# Tuning an antibody Fv against ferredoxin

The target is a bacterial ferredoxin: MRVEADQPKCVASGQCVLAAPDVFDQDDDGIVVVLDDHPEESMHDDVREAAAICPAAAIRLADK

The starting Fv, with heavy (HC) and light (LC) chains each numbered sequentially: VH: QVQLVQSGAEVKKPGASVKVSCKASGYTFTSYFINWMRQAPGQGLEWMGWILPSKGFTTYADKFQGRVTFTLDTSISTAYMELSRLRSDDTAVYYCAREPIRAKYIYLDKWGQGTLVTVSS VL: DVVMTQSPLSLPVTLGQPASISCRSSQSIQLTTGYSFLHWYLQKPGQSPQLLIYLASNRYWGVPDRFSGSGSGTDFTLKISRVEAEDVGVYYCMQNYQFLGTFGQGTKLEIK

Predicted complex (target, then binder):
Amino acid sequence: MRVEADQPKCVASGQCVLAAPDVFDQDDDGIVVVLDDHPEESMHDDVREAAAICPAAAIRLADK
Amino acid sequence: QVQLVQSGAEVKKPGASVKVSCKASGYTFTSYFINWMRQAPGQGLEWMGWILPSKGFTTYADKFQGRVTFTLDTSISTAYMELSRLRSDDTAVYYCAREPIRAKYIYLDKWGQGTLVTVSS
Amino acid sequence: DVVMTQSPLSLPVTLGQPASISCRSSQSIQLTTGYSFLHWYLQKPGQSPQLLIYLASNRYWGVPDRFSGSGSGTDFTLKISRVEAEDVGVYYCMQNYQFLGTFGQGTKLEIK
Repeated sequence: MRVEADQPKCVASGQCVLAAPDVFDQDDDGIVVVLDDHPEESMHDDVREAAAICPAAAIRLADK
Repeated sequence: QVQLVQSGAEVKKPGASVKVSCKASGYTFTSYFINWMRQAPGQGLEWMGWILPSKGFTTYADKFQGRVTFTLDTSISTAYMELSRLRSDDTAVYYCAREPIRAKYIYLDKWGQGTLVTVSS
Repeated sequence: DVVMTQSPLSLPVTLGQPASISCRSSQSIQLTTGYSFLHWYLQKPGQSPQLLIYLASNRYWGVPDRFSGSGSGTDFTLKISRVEAEDVGVYYCMQNYQFLGTFGQGTKLEIK
């Protein structure tokens, strides 16, 4: 799984950080930052939850 | 002193529009969402949506989609809510409240004083 | 929409006694990491709402420690260990999972 954030579309939603704190953070403006763009399989459900709760669909997930 | 000061009470006829202002002071305006709520007389709180001042993004509750518009004037740290095609059941006190953009601070910690909008013929 | 159901809707309490208010969501508002997007507000007579508890169990700054929140998933509780006269008003639970907010109906707390 590869994780991408479309930072220009980011709504500064703290909920995705709370869903997957080892994979996402916020910069000083509250914009989502990807900490781990290839998370271990044990984190994939949390990452899918973070992408699903993002109000601007700013988090994209790819298989590879 | 963090404050959200709203515009004064309004009386409107059915079919008109109303625009309520919410002026923020004492904090960085672009670091907080502005949420809008209303409360009909004798009834509970109802969430209407939010606006993000840094980017102008909005979300509206389904009930208000198509009738409500949130706007900003960041130069004076002010948010606006405009509700169109007013009906008598839009009579309510309207509130703005701020919500931090930072994780773990997901709450409405400062509210405006409320604006009574009365819709009557 | 996530529906929030409070009980009781009317809560008469003797001064100095405990009070408990229940809030139930129509679906889970909890993340796998354990955060529940459930918040409690008090609206005193004639005032704007004020935040008491956020994320189910965290007291907001300045809120007295006689207020506590608990619960997870779909079932949440606000407790007041000893009710004081200043606690009179309407209590609302509110959820904002996915940034889509809904309030409970409110619980009117009165001194009997």

All structures and binding outcomes here are computed predictions, untested by experiment.

## The patches around target V11 and L18

Q: HC W50 in CDR-H2 rests against target V11, and LC Y35 in CDR-L1 against target L18. What is the net effect on binding of HC W50Y + LC Y35F?

A: A predicted net loss, so the starting Fv remains the working design. LC F35 still meets target L18, but HC Y50 loses steady contact, and HC K55 and R102 give up hydrogen bonds to the target backbone. The smaller ring at HC 50 may be responsible, though neither swap is tested alone.

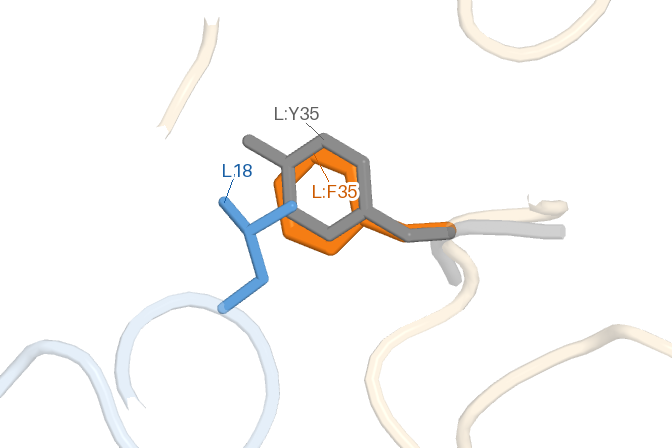
LC Y35F beside target L18, with the old side chain gray, the new one orange and the target blue. These views use one predicted model apiece and draw its polar contacts as dashes; the text follows the consensus of the predictions, so the two can differ.

Q: HC I106 in CDR-H3 grazes target Q15 and L18, while LC L31 in CDR-L1 nestles against target L18, A19 and E49. Suppose HC I106Y + LC L31N were present. Would this be a poorer binder?

A: Yes, a far poorer one in prediction, and the pair is dropped. The variant cannot be placed reliably on the target, so contacts offer no explanation. Polar asparagine may suit this largely hydrophobic spot badly.

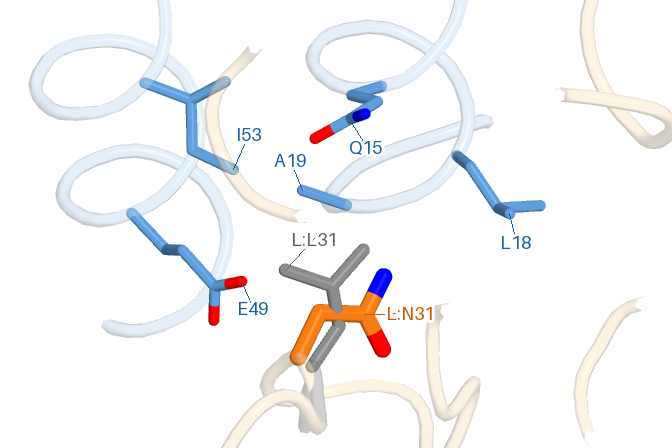
LC L31N with target Q15, L18, A19, E49 and I53.

Q: HC A103 in CDR-H3 tucks against target G14, V17 and L18, its backbone hydrogen-bonded to target Q26. LC Y97 in CDR-L3 touches target I53. How does HC A103I + LC Y97A change affinity?

A: Predicted affinity falls sharply, and neither swap stays. No dependable bound arrangement emerges. Branched isoleucine could crowd a tight space, while alanine removes an aromatic contact surface.

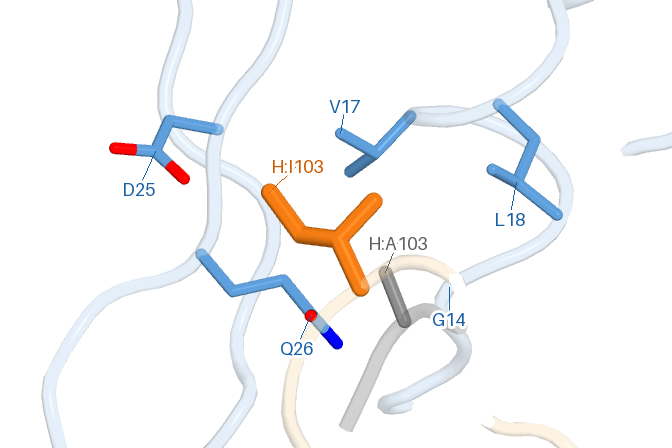
HC A103I with target G14, V17, L18, D25 and Q26.

## CDR-L1 and CDR-H3 along the target helices

Q: LC T32 in CDR-L1 hydrogen-bonds to target E49 through both backbone and side chain. What is the call on LC T32R: keep, cut or indifferent?

A: Keep; predicted binding improves, and this becomes the working design. Arginine retains the backbone bond, lies along target D45 and E49, and forms salt bridges with target D45 and D46. Its long, positive side chain appears well matched to this acidic helix.

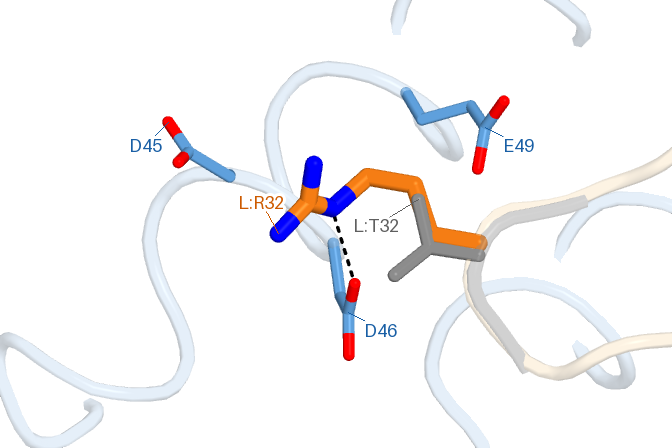
LC T32R with target D45, D46 and E49.

Q: HC A103 sits against target G14, V17 and L18. What is the net effect of HC A103L alone?

A: A net loss in modelled binding, so alanine stays. Leucine preserves the backbone bond to target Q26 but loses target L18, and HC K55, HC F57 and LC F99 also shed contacts. The extra bulk probably nudges the Fv out of position.

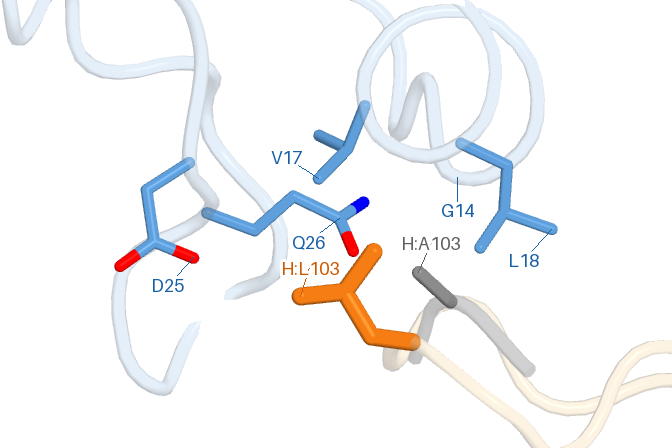
HC A103L with target G14, V17, L18, D25 and Q26.

Q: HC D109 in CDR-H3 makes no lasting target contact, whereas LC L31 touches target L18, A19 and E49. Would HC D109N + LC L31N make a poorer binder?

A: Yes, it is predicted to be much poorer and is set aside. No trustworthy complex is found. Both variants containing LC L31N fare this way, which casts suspicion on that swap without isolating it.

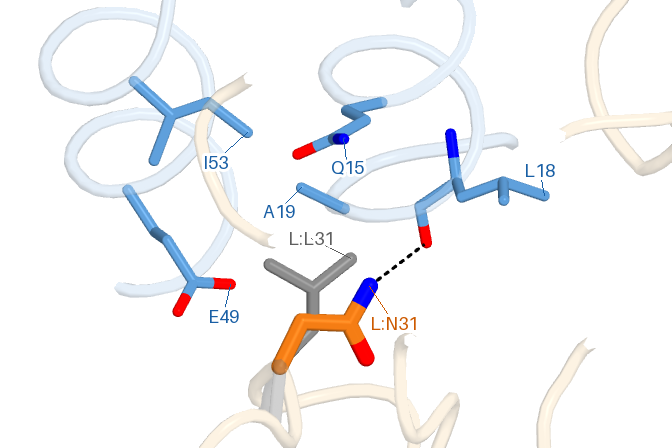
LC L31N among target Q15, L18, A19, E49 and I53.

## The target's Q7 to A19 stretch and acidic helix

Q: HC K55 in CDR-H2 hydrogen-bonds to the backbone of target Q7 and P8. LC F99 in CDR-L3 touches target S13 and Q15, with a backbone bond to the latter. How does HC K55R + LC F99M change affinity?

A: It is expected to rise, and both swaps join the working design. HC R55 adds a bond to the backbone of target C10 and leans on target P8 and I31. LC M99 gains target P55 but loses the backbone bond. Arginine's broad, hydrogen-donating tip plausibly suits exposed carbonyls, although the credit cannot be divided.

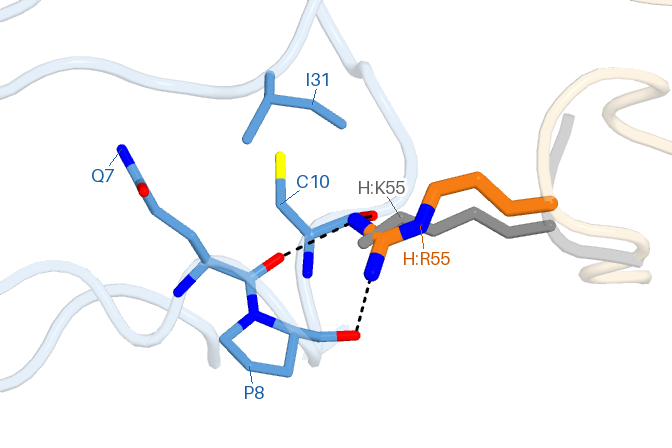
HC K55R with target Q7, P8, C10 and I31.

Q: LC L31 lies against target L18, A19 and E49. Is LC L31I a keep, a cut or indifferent?

A: Indifferent; computed binding is about flat, and leucine stays. Isoleucine touches the same residues, suggesting that hydrophobic character matters more here than exact branching.

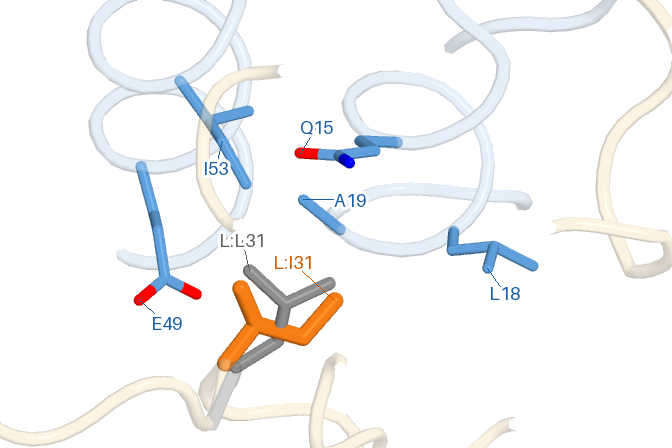
LC L31I with target Q15, L18, A19, E49 and I53.

Q: HC F33 in CDR-H1 rests on target A12. What is the net effect of giving the working design HC F33H?

A: A net gain in predicted binding, and the swap is carried forward. Histidine keeps that contact and hydrogen-bonds to the backbone of target V11. HC I106 gains target L18, though HC R55 and F57 lose some contact. A compact polar ring seems to offer this loop both fit and a bonding partner.

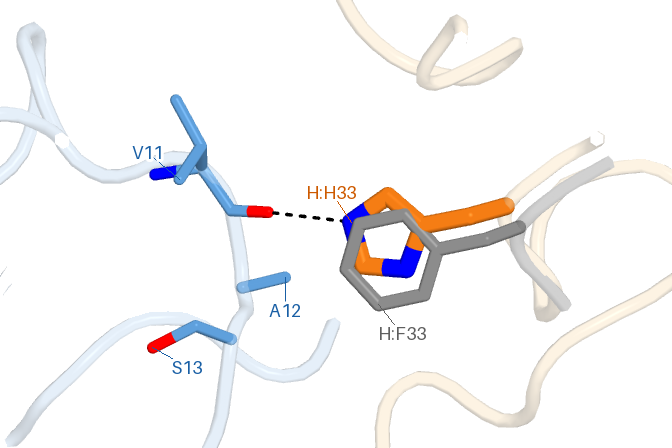
HC F33H with target V11, A12 and S13.

Q: HC L52 and F57, both in CDR-H2, press against target V11. Suppose HC L52P + HC F57V were present. Would binding suffer?

A: Yes, the predicted loss is large, and the variant is discarded. HC V57 still reaches target V11, but HC P52 loses touch. The HC H33 bond shifts to target A12, and HC R55 lets go of target Q7 and P8. Proline may distort the loop, and both swaps shrink the hydrophobic cover.

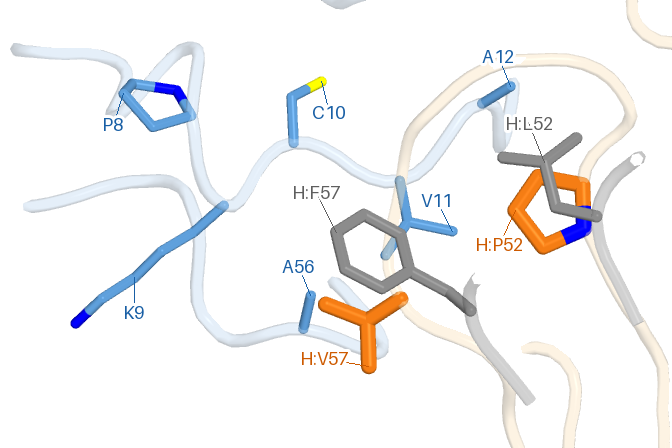
HC L52P + HC F57V with target P8, K9, C10, V11, A12 and A56.

Q: HC H33 bonds to target V11 and touches target A12. LC R32 lies along target D45 and E49, salt-bridged to target D46. How does HC H33Y + LC R32T change affinity?

A: Modelled affinity drops steeply, so the working design stands. Tyrosine bonds to the backbone of target V11 and A12 but no longer nestles against the latter. Threonine bonds to target E49, with no salt bridge. Undoing the earlier arginine gain probably contributes, while tyrosine's share is unknown.

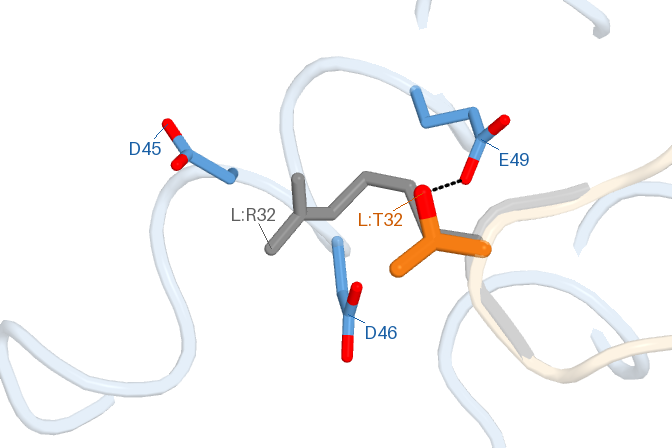
LC R32T with target D45, D46 and E49.

## CDR-L3 beside target Q15 and I53

Q: The backbone of LC N96 bonds to target Q15, and LC Y97 leans on target I53. What is the call on LC N96F + LC Y97N: keep, cut or indifferent?

A: Cut; predicted binding worsens. LC F96 retains the backbone bond, but LC N97 only brushes target Q15 and I53. Losing the ring against a hydrophobic residue is a plausible cause, though the added bulk next door could also matter.

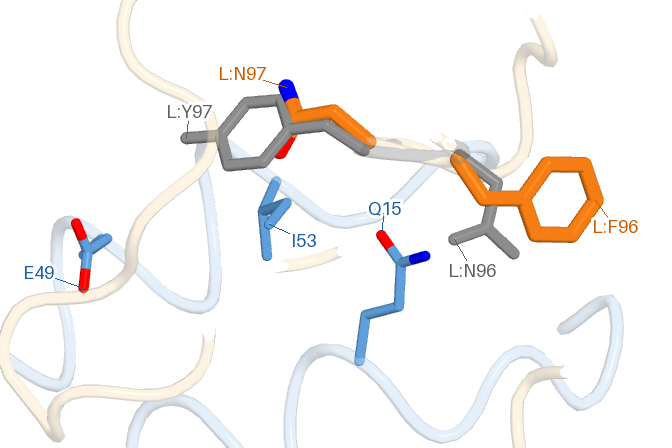
LC N96F + LC Y97N with target Q15, E49 and I53.

Q: LC Q98 touches target I53, bonds through its backbone to target Q15, and bonds to the backbone of target A52. What is the net effect of LC Q98R?

A: Essentially none on computed binding, so glutamine stays. Arginine reproduces those contacts without forming a salt bridge, so its charge apparently adds little.

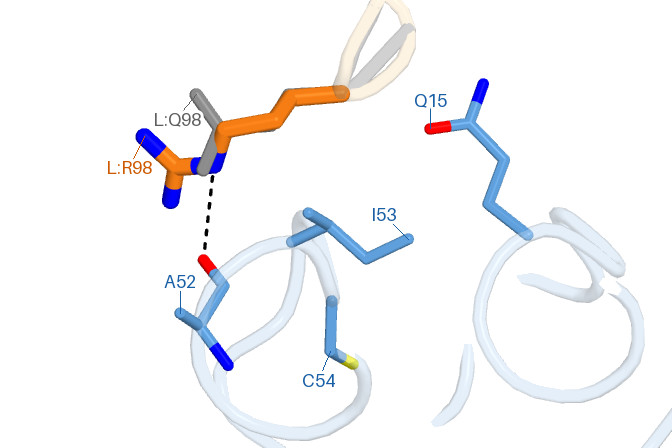
LC Q98R with target Q15, A52, I53 and C54.

Q: LC M99 now rests against target S13 and P55. Suppose LC M99H were present. Would the Fv bind more poorly?

A: No, it is predicted to bind about as well, and methionine remains. Histidine keeps both contacts, adding a hydrogen bond to target S13 and a backbone bond to target Q15. These may merely repay the cost of taking polar groups out of water.

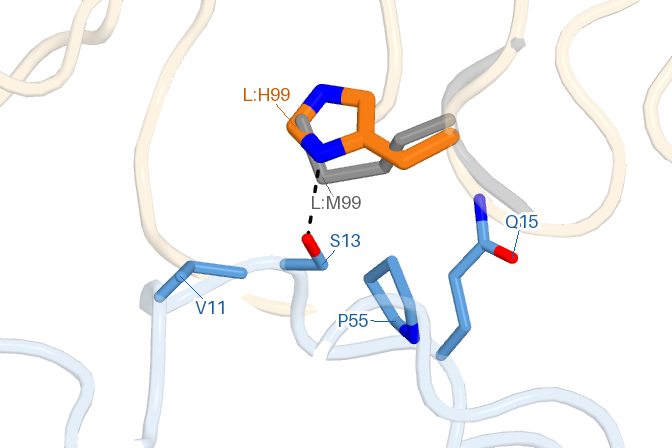
LC M99H with target V11, S13, Q15 and P55.

## Side chains facing target V11 to L18 and E49

Q: HC A103 fits against target G14, V17 and L18 and bonds to target Q26, while LC R32 engages target D45, D46 and E49. How does HC A103P + LC R32K change affinity?

A: It is expected to fall a long way, and neither swap is kept. Proline, which has no backbone NH, touches target V17 and Q26 without the hydrogen bond, and neighbouring HC R102 loses its bond to target D27. Lysine holds only target E49, making no salt bridge despite its charge. Either loss could matter.

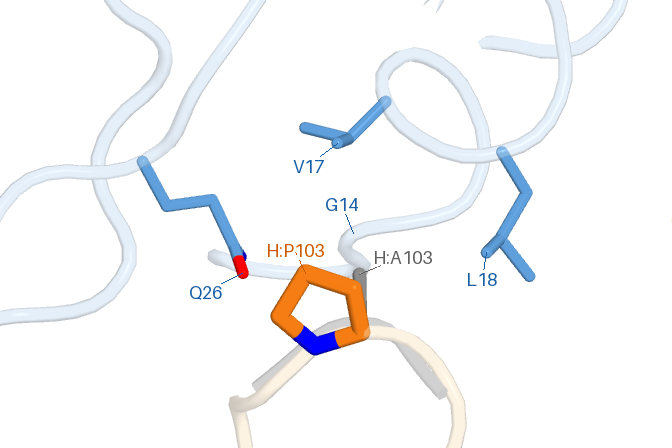
HC A103P with target G14, V17, L18 and Q26.

Q: LC F37 in CDR-L1 spans target Q15, L18 and I53. Keep, cut or indifferent for LC F37S?

A: Cut; modelled binding is far worse. Serine makes no stable target contact, and LC N96 and Q98 lose their backbone bonds to target Q15. The ring probably both fills space and holds that glutamine in position.

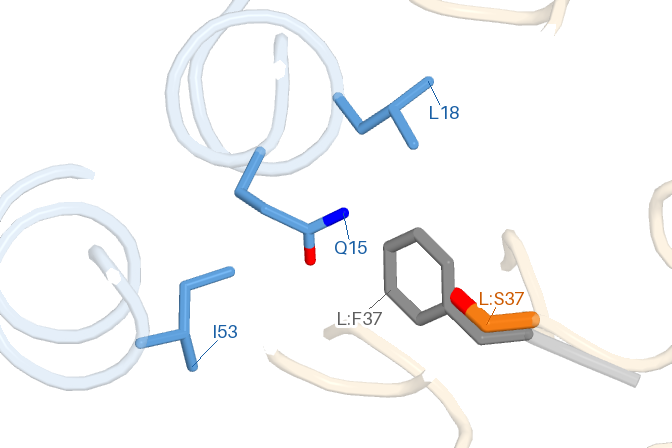
LC F37S with target Q15, L18 and I53.

Q: HC H33 sits on target A12 and bonds to the backbone of target V11. What is the net effect of HC H33L?

A: A predicted net loss, so histidine stays. Leucine only skims target V11, and its side chain cannot hydrogen-bond. Together with histidine's advantage over phenylalanine, this suggests that hydrophobicity alone serves this position less well.

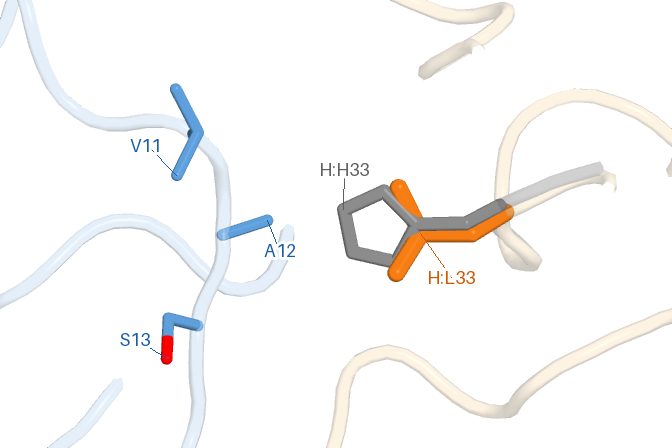
HC H33L with target V11, A12 and S13.

## The whole interface

The best design carries HC F33H + HC K55R + LC T32R + LC F99M. Its interface is modelled with confidence, and it is predicted to bind far better than the start.

Its sequence: VH: QVQLVQSGAEVKKPGASVKVSCKASGYTFTSYHINWMRQAPGQGLEWMGWILPSRGFTTYADKFQGRVTFTLDTSISTAYMELSRLRSDDTAVYYCAREPIRAKYIYLDKWGQGTLVTVSS VL: DVVMTQSPLSLPVTLGQPASISCRSSQSIQLRTGYSFLHWYLQKPGQSPQLLIYLASNRYWGVPDRFSGSGSGTDFTLKISRVEAEDVGVYYCMQNYQMLGTFGQGTKLEIK

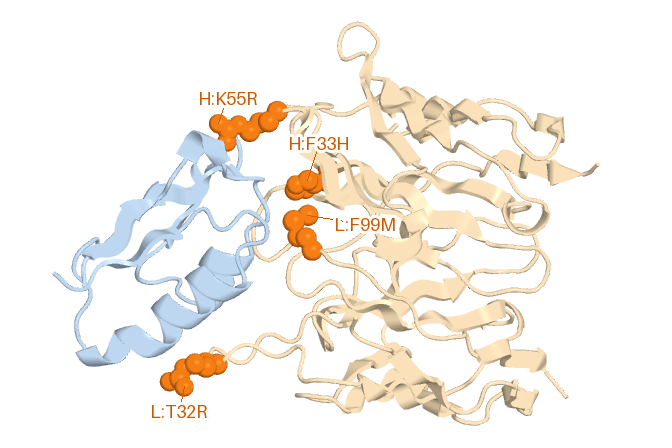
The final complex, with the target pale blue, the binder pale orange and side chains that differ from the start as orange spheres.

Q: What does this target want from a binder?

A: The predictions favor arginine at LC 32, reaching the acidic target D45 and D46, and histidine at HC 33, bonding to the target backbone at V11. Each is supported by a single swap. Arginine at HC 55, against the target backbone from Q7 to C10, is favored in company with methionine at LC 99.

Around target L18 they favor a large ring at LC 37, leucine or isoleucine at LC 31, and a small residue at HC 103 whose backbone can bond to target Q26. Paired swaps suggest, less firmly, keeping bulky hydrophobic residues at HC 50, 52 and 57 around target V11, and tyrosine at LC 97 against target I53. There is latitude for arginine at LC 98 and histidine at LC 99.

The predictions discourage shrinking LC 37, enlarging HC 103 and placing leucine at HC 33. Asparagine at LC 31 and proline at HC 52 or 103, though tried only in pairs, also look best avoided.